# A nanobody against the Allobranchiibius death-on-curing protein

## The starting design and how it sits

The starting design is a 124-residue nanobody directed at the death-on-curing protein of Allobranchiibius, or possibly one domain of it. All structures and outcomes here are model predictions, untested by experiment.

Target sequence: MNDDEPTEFLTLEDILAVGKAYLGRRPQVRDYGILEAAAGRPRAVVFGEPVYPDIHFKAGALLHSLVKGHALVDGNKRLGLGALRLFYALNGFTVIADDDQKFELVMDVAEGRLVAVEDIAARLEKFARHS

Starting nanobody: QVKLEESGGGLVQAGGSLRLSCAASERTVSILQTAWFRQAPGAEREFVAVIYRGADKTYYADSVKGRFTISRDNAKVTVYLQMNNLKREDTAVYFCAVLVEVEKGKGPGLKIYWGQGTQVTVSS

Here is the predicted structure of the unmutated complex.
Amino acid sequence: MNDDEPTEFLTLEDILAVGKAYLGRRPQVRDYGILEAAAGRPRAVVFGEPVYPDIHFKAGALLHSLVKGHALVDGNKRLGLGALRLFYALNGFTVIADDDQKFELVMDVAEGRLVAVEDIAARLEKFARHS
Amino acid sequence: QVKLEESGGGLVQAGGSLRLSCAASERTVSILQTAWFRQAPGAEREFVAVIYRGADKTYYADSVKGRFTISRDNAKVTVYLQMNNLKREDTAVYFCAVLVEVEKGKGPGLKIYWGQGTQVTVSS
Repeated sequence: MNDDEPTEFLTLEDILAVGKAYLGRRPQVRDYGILEAAAGRPRAVVFGEPVYPDIHFKAGALLHSLVKGHALVDGNKRLGLGALRLFYALNGFTVIADDDQKFELVMDVAEGRLVAVEDIAARLEKFARHS
Repeated sequence: QVKLEESGGGLVQAGGSLRLSCAASERTVSILQTAWFRQAPGAEREFVAVIYRGADKTYYADSVKGRFTISRDNAKVTVYLQMNNLKREDTAVYFCAVLVEVEKGKGPGLKIYWGQGTQVTVSS
């Protein structure tokens, strides 16, 4: 259906900007390499095909890396949520989940209850709607 | 460490069918994709088909489209390659490969594991 449209991916600069917006201050970055890896993960290709096959898998990979990667001194969960919202918005989606649903998702990822990107993507598919 | 077992290869006449199986010995790994490759004598290993876990998406090389079908069982442990209307040109060693997401340092990494291969020979 819309799998043929080019995905718009976040850059490191996008992640830092959304971090500033969501934290209300410039992010205190412990490891820029982790942020760069998080930005790159959704676009990975192996066997000549995308590793993350649709927008929700790509979003799940981004969220997982930002939440679990501990790239910031503080605010990794809020960064992950902010980056997730920006990623969806760039690609024509709106996050429709309420605050409790978003918090629960982020905590499940952060605390290791939700690990596989496949499972994160399944939940995200319920949380986002094409605008 | 993931160990893969391919089976189902053999000798078949042109126009016939074979079903290859690829089973992973480790159940705790996060397998993202399972693919089949093949290598004829003196040739480079070439892509045949790939199936995604959880997304129900498949992709095929042009040379096998419409003849080969990749699928998986309900447990998502075994991946199959159904090969129909086999041609002499399909003769090769077929390799299963899995793409696994592994914990590496401070974040996830990707690793490919290859099976040992199973011979498919298509006679005239």

Residues are numbered sequentially along each chain, without an antibody numbering scheme.

The nanobody sits over the target loop running from Val46 to Pro53. Binder Ala35, Phe37, Ala97 and Ile112 surround target Phe47, while binder Gln33 and Tyr52 hydrogen-bond to the backbone of target Pro50. On one side, CDR2 reaches target Phe57 and Glu118. On the other, CDR3 meets target Ile34, Arg41 and His64, with binder Glu101 forming a salt bridge to Arg41.

Every substitution below is in the nanobody. Each mutant is made from, and compared with, the current lead, which is initially the starting design.

## CDR2 along Pro50, Pro53 and Glu118

Y52F removes the hydroxyl from binder Tyr52, which lies against target Pro50 and Pro53 and hydrogen-bonds to the Pro50 backbone. The mutant is expected to be a much weaker binder. No reliable placement on the target emerges. Since the ring is retained, the hydroxyl probably anchors this residue.

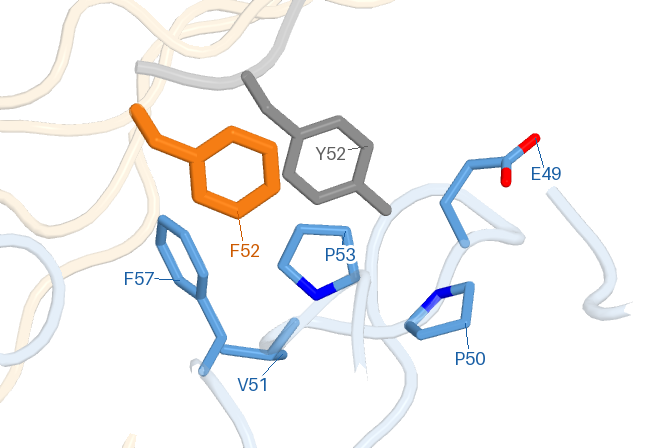
Y52F near target Pro50, Val51 and Pro53, with the old side chain in gray, the new one in orange and target residues in blue. Dashes in these pictures mark polar contacts in a single prediction; the discussion ignores those that don't recur across predictions.

A55V enlarges an alanine that touches target Pro53 and Phe57. This mutant is expected to be a stronger binder and becomes the current lead. Valine keeps the same partners and likely covers their nonpolar surfaces more fully. The gain comes even though binder Lys76 loses its salt bridge to target Glu118.

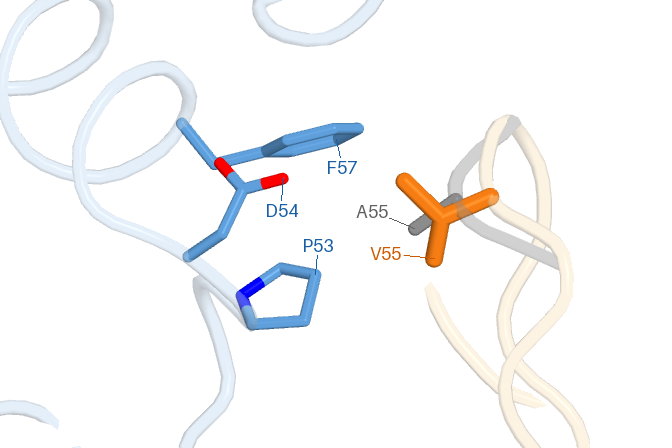
A55V beside target Pro53, Asp54 and Phe57.

R53I replaces the arginine that pairs with target Glu118. Weaker binding is predicted. Isoleucine finds no lasting contact, and although binder Lys76 regains its bridge to Glu118, that apparently does not compensate. A hydrocarbon side chain has little to offer a carboxylate.

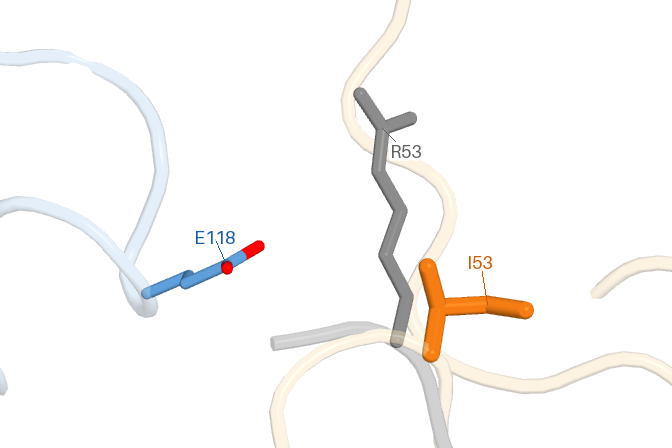
R53I and target Glu118.

## The loop around Val46 and Phe47

Y59F and I112Y come together, altering a tyrosine that rests against target Glu49 and an isoleucine that touches target Val46 and Phe47. The pair is expected to bind much more weakly, and the model cannot settle on a bound arrangement. Tyrosine may crowd Phe47, or the hydroxyl at position 59 may matter, but the effects cannot be separated.

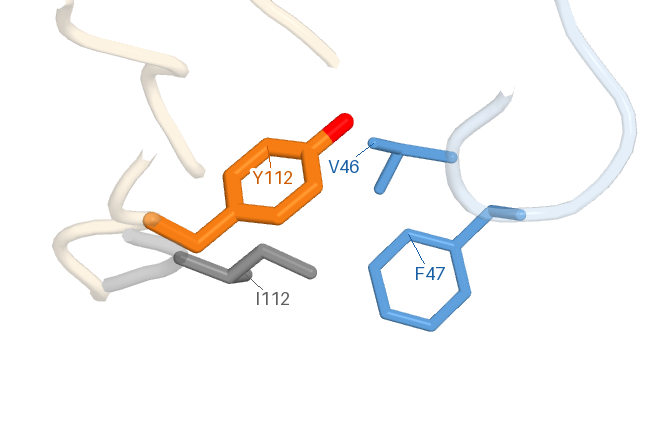
I112Y next to target Val46 and Phe47.

L99N puts a small amide in place of a leucine that contacts target Val46, Phe47 and Val51. The result is expected to be a stronger binder and takes over as the current lead. Asparagine stays against Val46 and Phe47 but leaves Val51, while binder Gln33 shifts its hydrogen bond from the target's Pro50 backbone to that of Val46. A compact polar residue may suit a spot so close to the loop's backbone, despite the nonpolar side chains nearby.

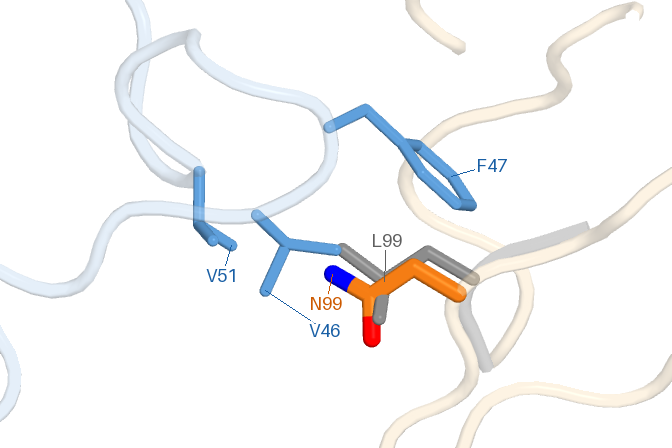
L99N among target Val46, Phe47 and Val51.

N99I and K106L change that asparagine, which touches target Val46 and Phe47, and a lysine now salt-bridged to target Asp31. A much weaker binder is expected. The mutant has no dependable docked position. Leucine cannot keep the charge pair, and branched isoleucine may fit the loop poorly, so either could be responsible.

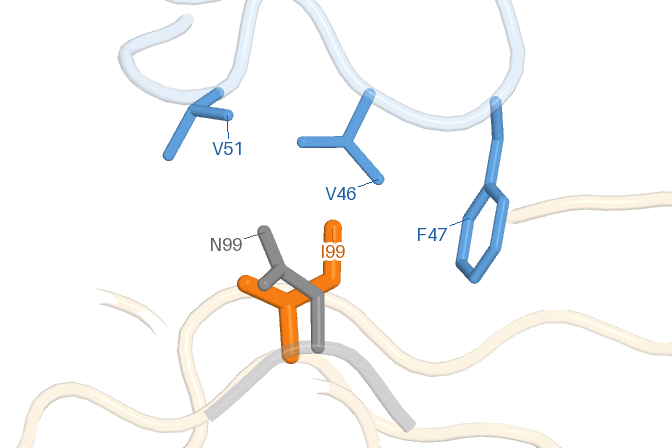
N99I with target Val46, Phe47 and Val51.

A97R introduces a long, charged side chain where alanine touches target Phe47. Predicted binding falls sharply, and no convincing complex forms. The likely cause is that arginine takes up the room the target's ring needs and brings a charge into a nonpolar pocket.

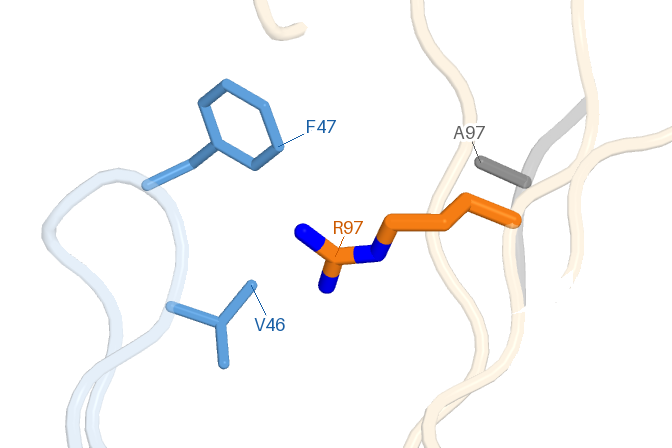
A97R near target Val46 and Phe47.

## CDR3 from the Ile34 helix to the Phe47 loop

G107I adds a side chain at a glycine with no persistent target contact. The mutant is expected to bind about as well as the current lead and is not carried forward. Isoleucine does reach target Ile34 and Ala37, so new contact alone is not enough. Losing glycine's backbone freedom may offset the benefit.

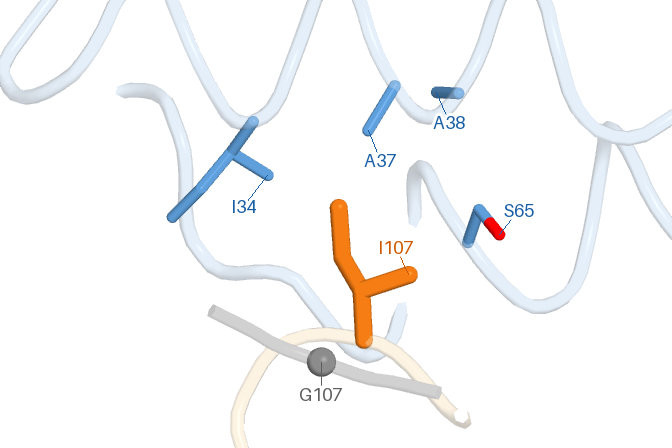
G107I facing target Ile34, Ala37, Ala38 and Ser65.

Y59L and N99Q replace the tyrosine against target Glu49 and lengthen the asparagine against target Val46 and Phe47. Together they are expected to give a weaker binder. Leucine still meets Glu49, and glutamine extends to target Val51 as well. However, binder Gln33 loses its hydrogen bond to Val46, and binder Lys57 no longer leans on target Pro53. These losses may explain the decline, though neither substitution can be singled out.

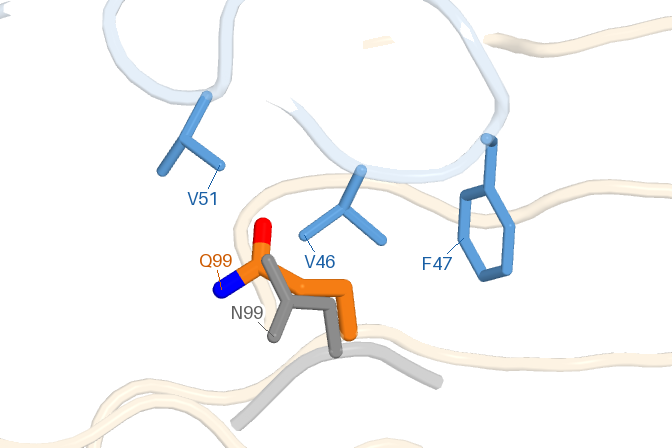
N99Q alongside target Val46, Phe47 and Val51.

K106R and I112V modify the lysine paired with target Asp31 and trim the isoleucine touching target Val46 and Phe47. Stronger binding is expected, and this mutant becomes the current lead. Arginine keeps the salt bridge and also lies against target Asp31, Gly33 and Ile34, while valine retains only Phe47. The broader arginine contact could help, as could reduced crowding at the loop.

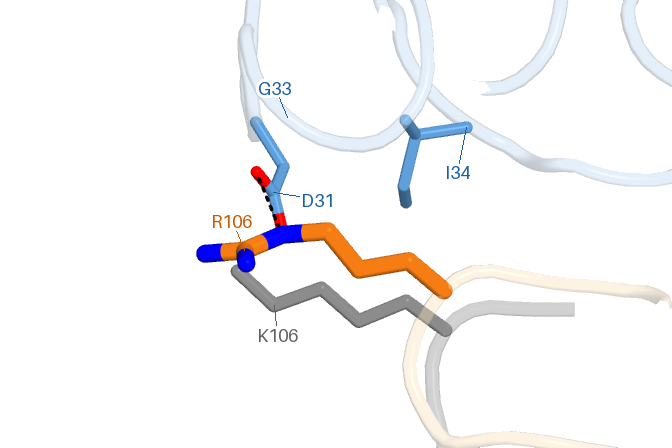
K106R by target Asp31, Gly33 and Ile34.

## The surface from Glu49 to Phe57 and Glu118

G54H fills out a glycine that only grazes target Phe57 and Glu118. The mutant is expected to be a stronger binder and is adopted as the current lead. Histidine contacts both residues and hydrogen-bonds to Glu118, so a polar ring seems well matched to this mixed aromatic and acidic patch. Binder Arg53 gives up its Glu118 salt bridge, suggesting that histidine can take over as the partner there. Elsewhere, binder Val50 reaches target Phe47, and binder Lys57 trades its nonpolar contact with target Pro53 for a hydrogen bond to that residue's backbone.

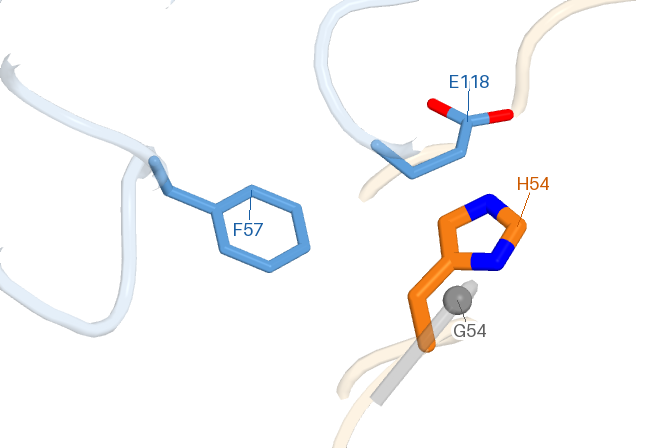
G54H with target Phe57 and Glu118.

Y52V and Y59F alter the tyrosine that holds target Pro50 and Pro53 and the one beside target Glu49. This combination is expected to be a far weaker binder. Phe59 keeps its Glu49 contact, but Val52 touches only Pro53, and the hydrogen bonds from binder positions 52 and 57 disappear. The result fits a need for tyrosine at 52, although Y59F may contribute.

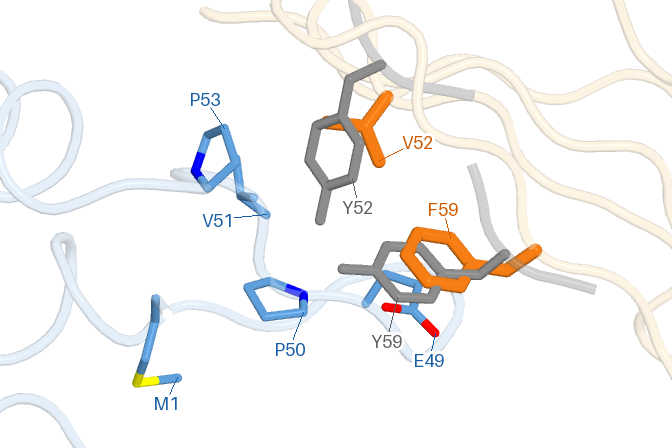
Y52V and Y59F around target Glu49, Pro50, Val51 and Pro53.

L32P, K57R and V112F change a leucine that skims target Val51 and Tyr52, the lysine bonded to the target's Pro53 backbone, and the valine against target Phe47. The expected result is a much weaker binder. Proline touches Val51, arginine turns to pair with target Glu49, and phenylalanine meets target Val46 instead of Phe47. Binder Asn99 also loses Phe47, and binder Gln33 its bond to Val46. The grip on the loop appears disturbed, with no single substitution identifiable as the cause.

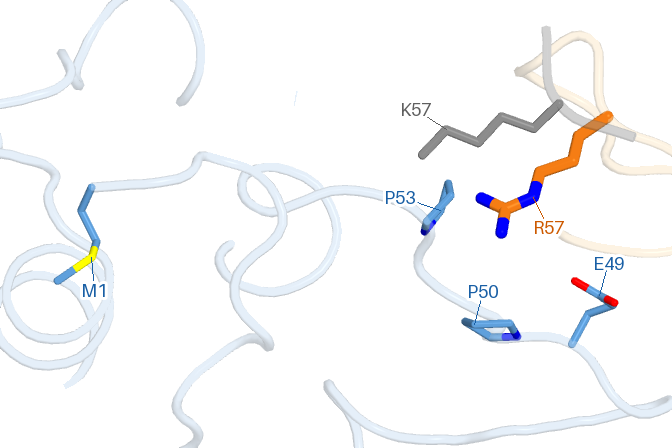
K57R near target Glu49, Pro50 and Pro53.

K57S changes only that lysine, which hydrogen-bonds to the backbone of target Pro53. The mutant is expected to be a weaker binder. Serine makes no sustained contact, probably because it is too short to reach.

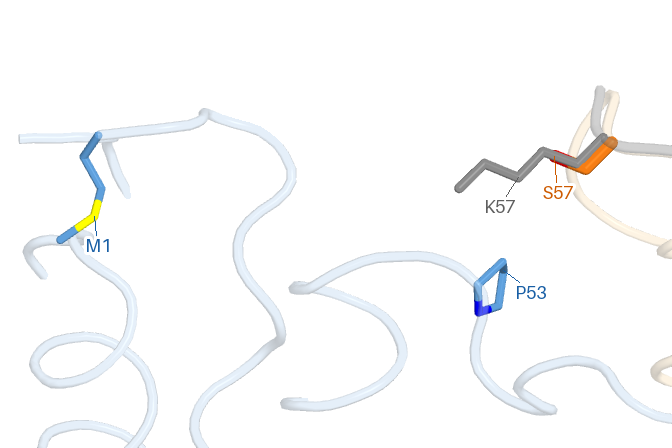
K57S with target Met1 and Pro53.

## The flanks at Ala116 and Arg41

S30R, G107L and P108V replace a serine and a glycine that lack stable target contacts, plus a proline touching target Arg41 and His64. The mutant is expected to be a stronger binder and becomes the current lead. Binder Arg30 lies against target Ala116 and forms a salt bridge with Glu118. Leu107 meets target Ile34, and Val108 keeps Arg41 but not His64. Meanwhile, binder Arg106 loses its bridge to target Asp31 and approaches the like-charged target Arg30. The new Glu118 pairing is a plausible source of the gain, especially as filling position 107 alone with isoleucine makes no clear difference, but no mutant isolates it.

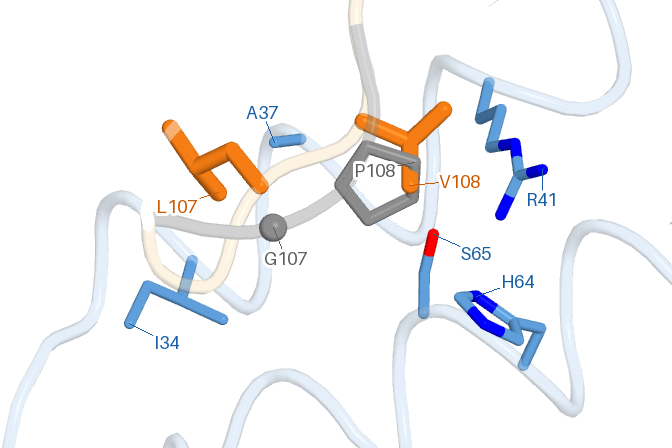
P108V and G107L near target Ile34, Ala37, Arg41 and His64.

## The pocket for Phe47 and its neighbors

A35W, N99F and L110Q replace an alanine touching target Phe47, the asparagine against target Val46 and Phe47, and a leucine on target Val51. Binding is expected to be much weaker. Tryptophan spreads across target Val46, Phe47 and Glu49, phenylalanine contacts Val46 and Val51, and glutamine only brushes the target. Binder Gln33 loses both its Val46 hydrogen bond and its Phe47 contact. The large rings may overfill the space around the loop, though losing the leucine could also matter.

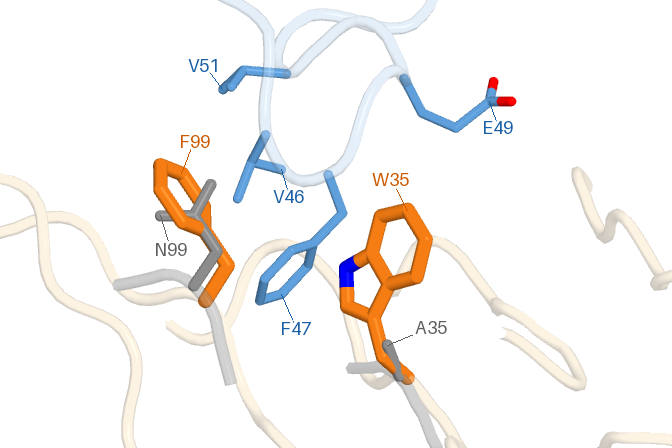
N99F and A35W around target Val46, Phe47, Glu49 and Val51.

Y52F returns, now with V98P, changing the tyrosine on target Pro50 and Pro53 and a valine at the fringe of target Phe47. This mutant is expected to be a far weaker binder. The nanobody docks differently, with Phe52 against target Glu49 and Pro98 making no regular contact. The missing hydroxyl could be enough, as it is when Y52F stands alone, though proline may also distort the base of CDR3.

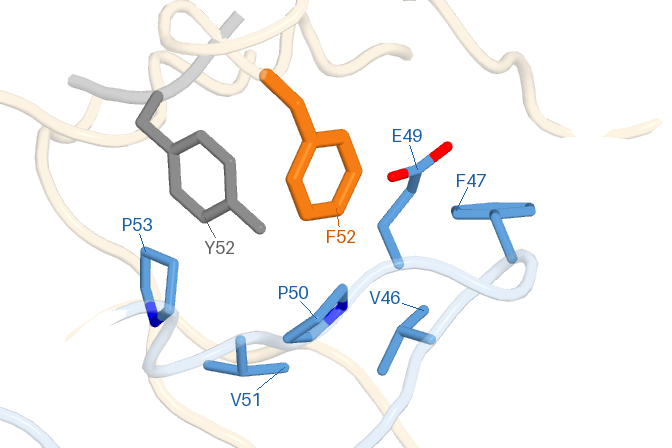
Y52F beside target Phe47, Glu49, Pro50 and Pro53.

A97G removes the methyl group that touches target Phe47. Predicted binding is essentially unchanged, so the current lead stays. Glycine hardly reaches the ring, but binder Trp114 now contacts it, and binder Leu32 touches target Val51. Taken with A97R, this suggests that leaving room matters more than the methyl itself.

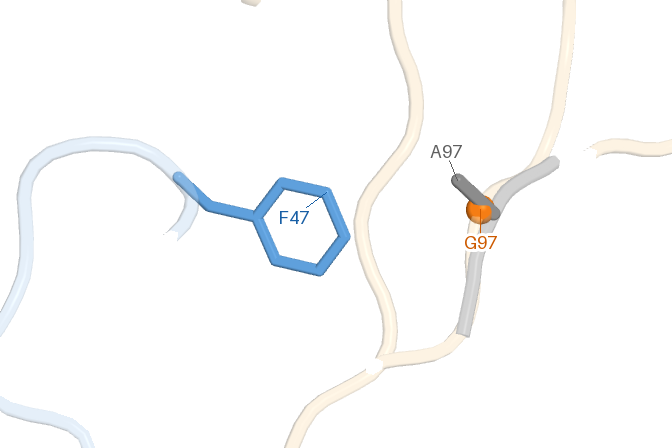
A97G next to target Phe47.

## What the target wants from a binder

The best design carries S30R, G54H, A55V, L99N, K106R, G107L, P108V and I112V. It is expected to be a much stronger binder than the starting design, and its interface is modelled with confidence.

Final nanobody: QVKLEESGGGLVQAGGSLRLSCAASERTVRILQTAWFRQAPGAEREFVAVIYRHVDKTYYADSVKGRFTISRDNAKVTVYLQMNNLKREDTAVYFCAVNVEVEKGRLVGLKVYWGQGTQVTVSS

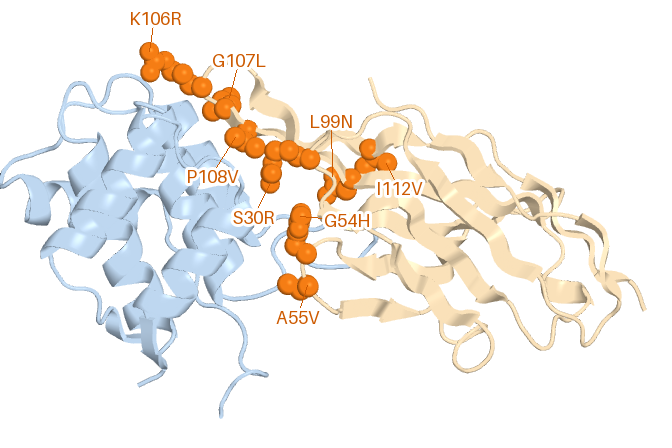
The final complex, with the target in pale blue, the binder in pale orange and side chains that differ from the start as orange spheres.

The predictions favor a roomy, mostly nonpolar pocket for target Phe47, lined by binder Ala35, Phe37, Val50, Ala97 and Val112. Position 97 does best with alanine or glycine, and position 99 with compact, polar asparagine. The loop's backbone also takes hydrogen bonds, from binder Gln33 to target Val46 and Pro50, from binder Tyr52 to Pro50, and from binder Lys57 to Pro53. Tyrosine at 52 and the reach of lysine at 57 have direct support from single substitutions.

Beside the loop, the predictions favor valine at binder position 55 for target Pro53 and Phe57, and histidine at 54 for Phe57 and Glu118. Glu118 suits a positive or hydrogen-bonding partner, and several binder positions can supply one, including Arg30. Binder Glu101 pairs with target Arg41 but is never varied, and the evidence for binder Arg106, Leu107 and Val108 on that flank comes only from combined substitutions.

The predictions argue against removing the hydroxyl of binder Tyr52, shortening Lys57 to serine, or placing isoleucine at 53 or arginine at 97. Aromatic rings at 35, 99 or 112 and replacements for Tyr59 also warrant caution, since every mutant carrying one is expected to be a weaker binder, though always alongside other substitutions.